A minibinder against a Capnocytophaga integron-associated effector binding domain

The starting design was a 66-residue helical minibinder set against an integron-associated effector binding protein domain-containing protein from Capnocytophaga. All structures and binding effects described here were computed rather than measured, and they may be mistaken.

Target sequence: MKIIDTANGDFLLLKDVVINQATTYTQLREQFPDNKYWEVGTGYFWIYFYDIIVEQQKFYVDICFKGEQLNRIIFEFKGIYEKDYSWEDFDEKKELKKKKSYEKWIAKTLGDTEFPWGRVHAFYDPKSCSTGIILNYKEQK

Starting design: KKLSELPSDEVFDAKMRAYEQGAVHQIRQLMKDEGLSLDEAISKWLAEPTYGDPLNEDELKRLFAA

The predicted pose of the binder on its target:
């Protein structure tokens, strides 16, 4: 089962845990009370899942809510395409190469970056010194 | 120095520390290069979009107060 269902935007977090636009921040916090989280103070709320394995691939997953509503998911592969975790070792060339690898994975695995439910694309963010894959869900209501 | 070499319960703190170190460096560079006060440099840094959004003005001021 793929980590993203391209038909509806469902994100497979765990074997029996699917994240979608019906998922709320409170619900997810109650289901995973020991996971790291961050309430930014601007109406955005983050929960972090750094022990995720889907189809024998390991991931770091950050799930963001605007209020209670699923807003975006950011993930990256654990152990491959991985940056050094120290700012002193930050290397923009490595990050841009990692972004290209993620673009290839998206094209091969998902076939597209634009969907009726949202958008999936690779990013390099020099501000956070990070590279990942982001799912942006279209706002509902 | 790879994240995969850390226990999973240490990953968040390591990623946050690297982000904070990078932010402090970039804000100091803005102060130096553009002649900005700390408050001006923080405001300018915050104005640039990010995909993450894990740092806010109060967090940044705390990093420079320590």

The binder's N-terminal loop lay against target Y60, E82, D84 and Y85. Its first helix ran from target Y48 and Y50 toward W87, with binder K15 forming a salt bridge to target E76. The loop after its second helix crossed the target's strands near W46, F123 and D125, and its third helix reached target W38. Each step edited the best design so far, called the incumbent.

Due to the edits A to F at position 18 and T to S at position 50, the predicted interaction was reinforced. In the first helix, alanine had only grazed target Y85 and W87, whereas phenylalanine packed against them and against S86, F90 and C129. In the loop, serine kept threonine's hydrogen bond to target D125 and its contact with K127. Filling an aromatic pocket seemed the likelier cause, though the step isolated neither edit. Both were carried forward.

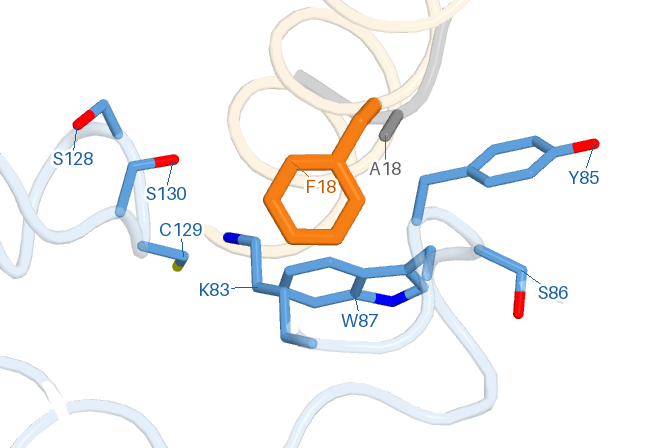
A to F at position 18, with the old side chain gray, the new one orange and target residues, including Y85, W87 and C129, blue. Here and below, any dashes link polar atoms that lie close in one sampled model; only those that persist from model to model count as bonds in the text.

What D to Y at position 53 did to predicted binding was leave it about as it was. The loop aspartate had skimmed target V40, W46 and R72, while tyrosine leaned on K127 and S128. Binder N56 lost its hydrogen bond to the backbone of target V40, perhaps offsetting the new packing. The edit was not kept.

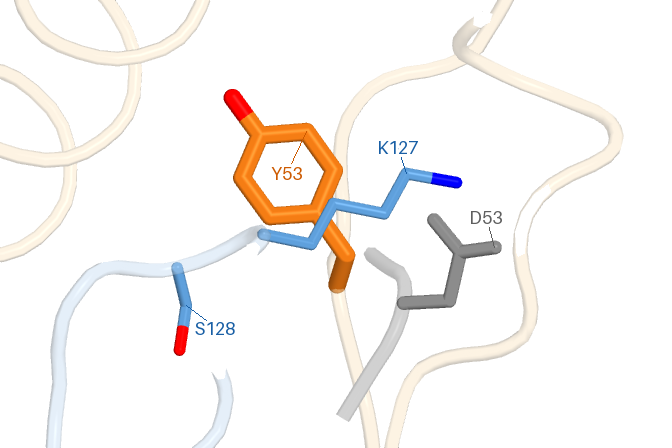
D to Y at position 53, beside target K127 and S128.

Binding was evaluated for L to F at position 6, which hurt it badly in the prediction. This N-terminal loop leucine had no stable target contact in the incumbent, and the variant could not be placed reliably on the target. The contacts therefore did not explain the loss, and leucine stayed.

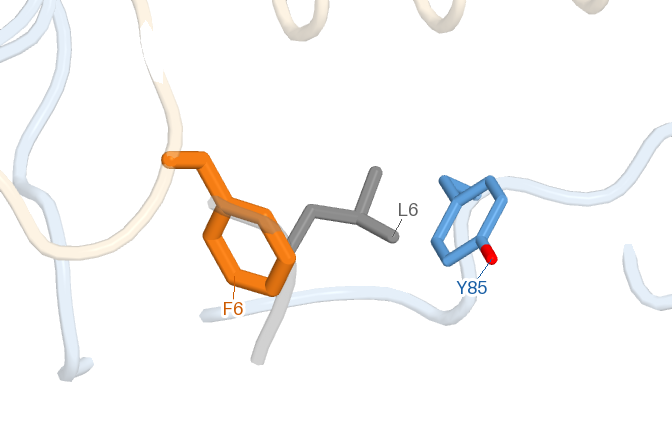
L to F at position 6 near target Y85, with the variant laid onto the incumbent's pose.

Benchmarked against the incumbent, the variant with Y to H at position 51 ranked about equally for predicted binding. Histidine preserved the loop's backbone hydrogen bonds to target R72 and D125 and its packing on F123 and I134, though not on D125. A smaller ring apparently sufficed, but the incumbent kept tyrosine.

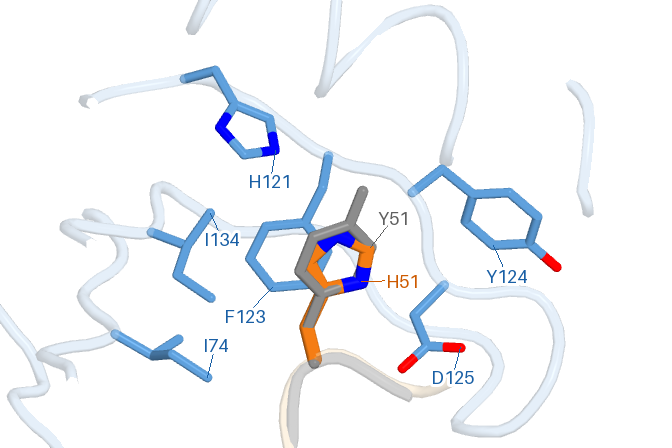
Y to H at position 51, among target F123, D125 and I134.

When S to G at position 8 was introduced into the incumbent, modelled binding held steady. Serine, early in the first helix, had hydrogen-bonded to target D51, and glycine merely brushed target Y50. That bond was either dispensable or balanced by gains such as a salt bridge from binder K15 to target D62. Serine remained.

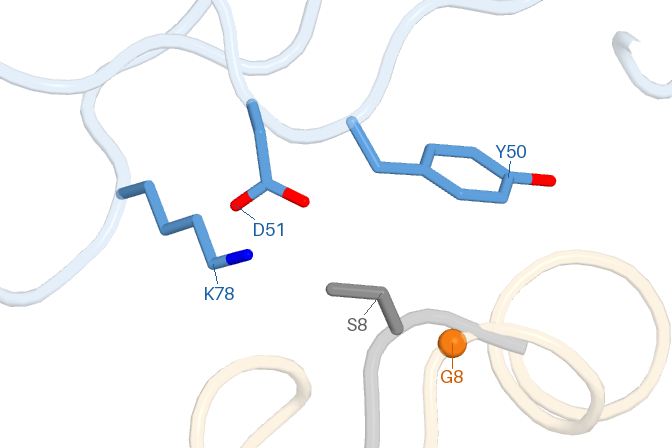
S to G at position 8, near target Y50, D51 and K78.

In silico, G to F at position 52 was expected to raise affinity. Glycine had offered the target's strands almost no surface. Phenylalanine reached from the loop to target I74, F123, D125, S128 and S130, and its backbone hydrogen-bonded to D125. Covering the nonpolar isoleucine and phenylalanine plausibly supplied the gain, and this single edit joined the incumbent.

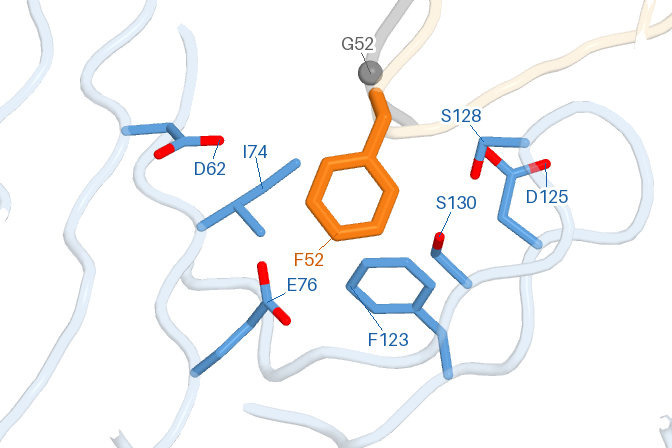
G to F at position 52, among target I74, F123, D125, S128 and S130.

Due to F to V at position 18, L to Y at position 46 and E to G at position 48, the predicted interaction was severely undermined. Valine stayed in the pocket but no longer reached target K83 or F90. Binder positions 46, in the second helix, and 48, just beyond it, kept their backbone hydrogen bonds to target K127, although glycine lost glutamate's packing there. Binder L3 also came away from target Y60 and Y85. An underfilled pocket may have contributed, but the effects could not be separated, and all three edits were dropped.

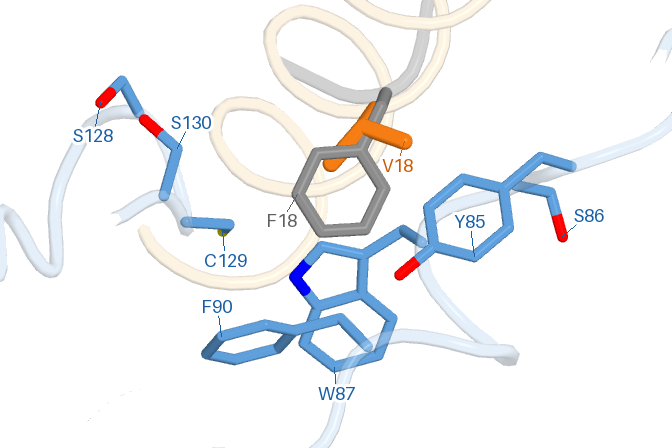
F to V at position 18, with target Y85, W87, F90 and C129.

What P to V at position 54 did to predicted binding was strengthen it. Valine retained the loop's backbone hydrogen bond to target W38 and added packing against W38 and W46, while binder M16 also settled on target W38. A branched, nonpolar side chain seemed well suited to these tryptophan rings, and the edit was carried forward.

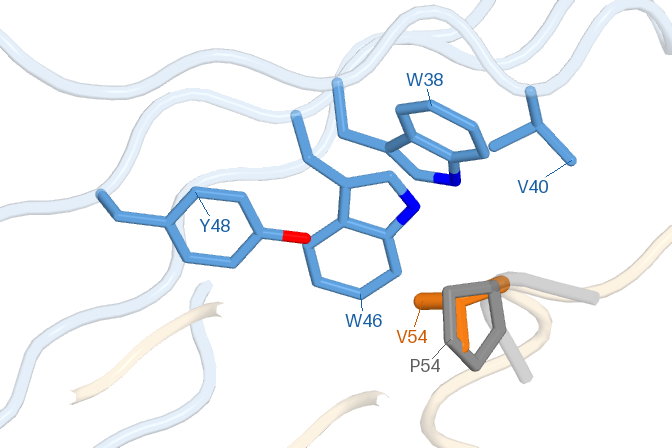
P to V at position 54, beside target W38 and W46.

Binding was evaluated for L to Y at position 3 with S to Y at position 4, which together greatly hurt predicted affinity. Leucine had nestled against target Y60 and Y85, serine's side chain had hydrogen-bonded to E82, and both backbones had bonded to Y60 and E82. The new tyrosines only rested on target I80 and E82, respectively. Their combined bulk probably displaced the N-terminal loop, and neither was kept.

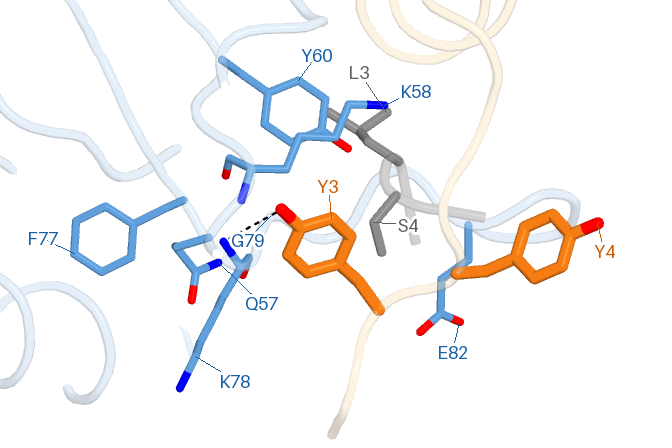
L to Y at position 3 and S to Y at position 4 near target Y60 and E82, with the old binder laid onto the new pose.

Benchmarked against the incumbent, the variant with L to I at position 3, V to L at position 54 and N to T at position 56 ranked about level for predicted binding. Isoleucine still covered target Y60 and Y85, though without the backbone hydrogen bonds, and leucine still covered target W38 and W46. Threonine gave up the loop's hydrogen bond to target V40. Preserving aliphatic packing appeared to matter more than those bonds. The incumbent stood.

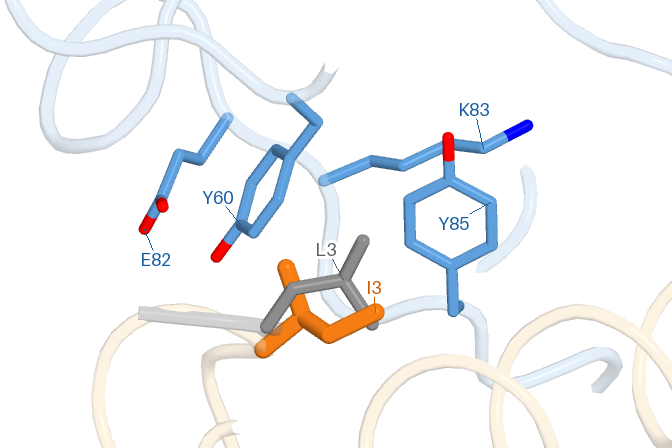
L to I at position 3, with target Y60, E82 and Y85.

When L to H at position 3 and F to N at position 18 were introduced, modelled binding declined sharply. Histidine found no lasting contact, and asparagine exchanged the ring's broad packing for hydrogen bonds to the backbone of target W87 and S128. Polar groups are costly to strip of water and were probably poor substitutes at these aromatic sites. Both edits were discarded.

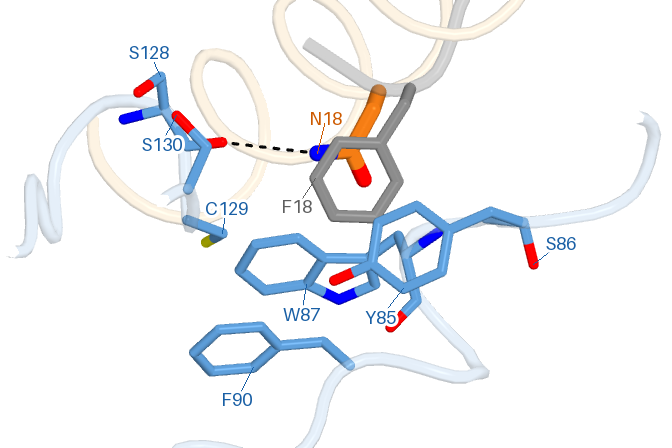
F to N at position 18, with target Y85, W87 and S128.

In silico, L to F at position 3 with F to H at position 18 was expected to lower affinity. Phenylalanine kept leucine's packing on target Y60 and Y85 but lost its backbone hydrogen bonds. Histidine bonded to the backbone of target Y85 and C129 instead of packing in the pocket. The loss was milder than in the preceding step, perhaps because position 3 stayed seated. Neither edit was retained.

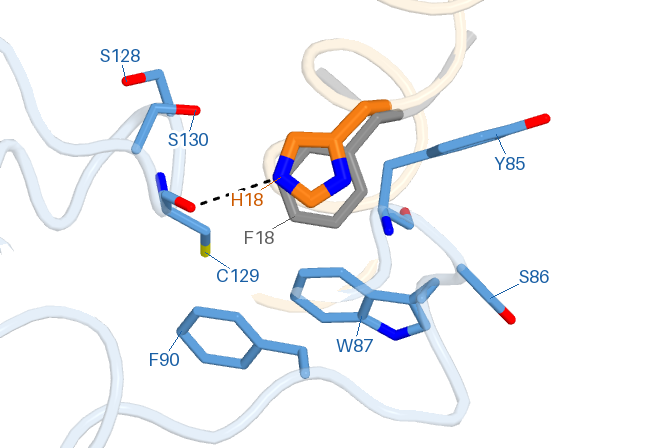
F to H at position 18, with target Y85, F90 and C129.

Due to F to W at position 12, G to V at position 22 and E to Y at position 59, the modelled interaction was reinforced. In the first helix, tryptophan left target Y50 but held K36, W38 and Y48, adding a hydrogen bond to Y48 that a phenyl ring could not make. Valine filled space against target W87, S128 and C129, where glycine had scarcely reached W87. In the third helix, tyrosine turned a glancing contact with target W38 into packing. Any of these could have contributed, and all three entered the incumbent.

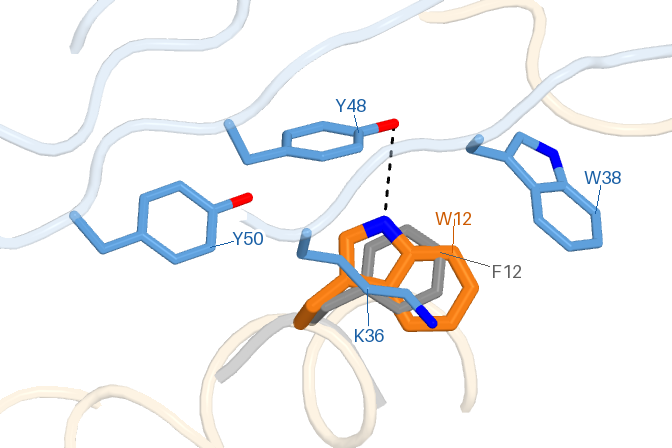
F to W at position 12, among target K36, W38, Y48 and Y50.

What K to L at position 1 did to computed binding was leave it essentially unchanged. The terminal residue kept its backbone pairing with target Y85 and added a backbone hydrogen bond to D84. With the main chain making the contacts, the side chain presumably mattered little. Lysine stayed.

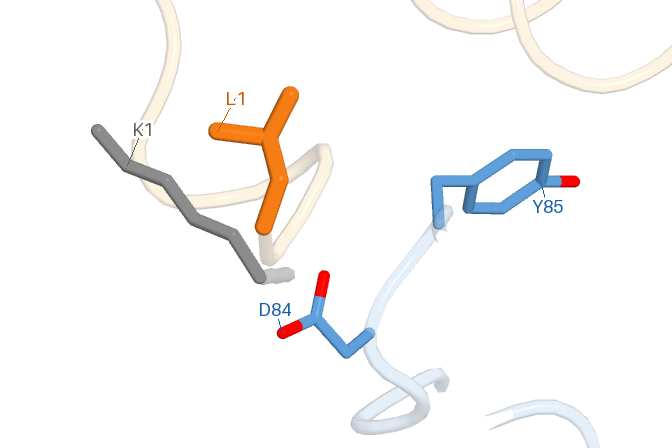
K to L at position 1, beside target D84 and Y85.

Binding was evaluated for V to K at position 54, which hurt it in the prediction. Lysine reached target Y48 and formed a salt bridge with D62, but abandoned the packing on W38 and W46. Binder K15 meanwhile lost its own bridge to target D62. The edit apparently sacrificed nonpolar contact just to swap one ion pair for another, and valine was retained.

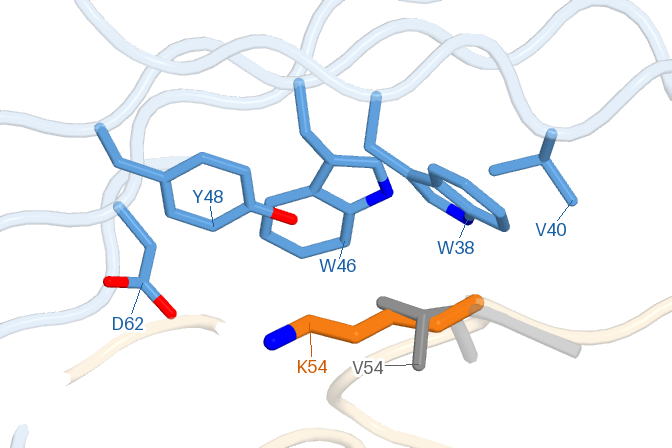
V to K at position 54, with target W38, W46, Y48 and D62.

Benchmarked against the incumbent, the variant with K to I at position 2, M to I at position 16 and W to K at position 45 ranked far lower for predicted binding. In the N-terminal loop, position 2 lost its salt bridge to target D84 and its contact with E82, and neighbouring binder L3 lost its packing. In the first helix, position 16 let go of target W38. In the second, lysine hydrogen-bonded to the backbone of target K127 but lacked tryptophan's packing and brought like charges together. No single edit could be blamed, and none was kept.

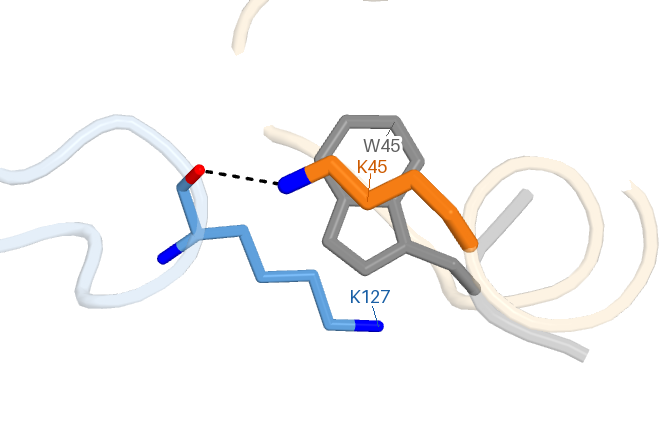
W to K at position 45, beside target K127.

The best design overall carried W12, F18, V22, S50, F52, V54 and Y59, and it ranked far above the start for predicted binding.

Final design: KKLSELPSDEVWDAKMRFYEQVAVHQIRQLMKDEGLSLDEAISKWLAEPSYFDVLNEDYLKRLFAA

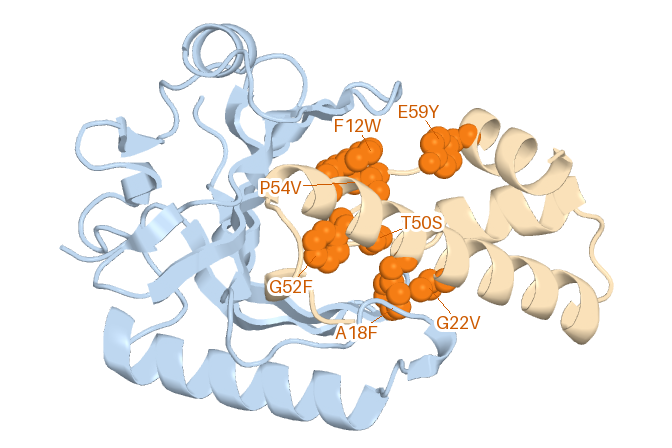
The whole final complex, with the target pale blue, the binder pale orange and the side chains that differ from the start as orange spheres.

The predictions favored a binder that covered this target's aromatic surfaces with well-fitted nonpolar side chains. Single edits supported phenylalanine at binder position 52, against target I74 and F123, and valine at 54, against target W38 and W46, where leucine also seemed acceptable. Grouped edits supported phenylalanine at 18 and valine at 22 around target W87, and tryptophan at 12 and tyrosine at 59 around target W38. Binder positions 1, 8, 51 and 53 tolerated the alternatives tried.

The predictions also favored a seated N-terminal loop, with lysine at 2 near target D84, leucine or isoleucine at 3, serine at 4 and leucine at 6. They disfavored phenylalanine at 6 and lysine at 54, along with combinations that put a smaller or polar residue at 18, placed tyrosines at 3 and 4, or removed binder K2, M16 and W45 together. Variants that gained a hydrogen bond or salt bridge at the expense of packing on the target's tryptophans were consistently predicted to bind less well.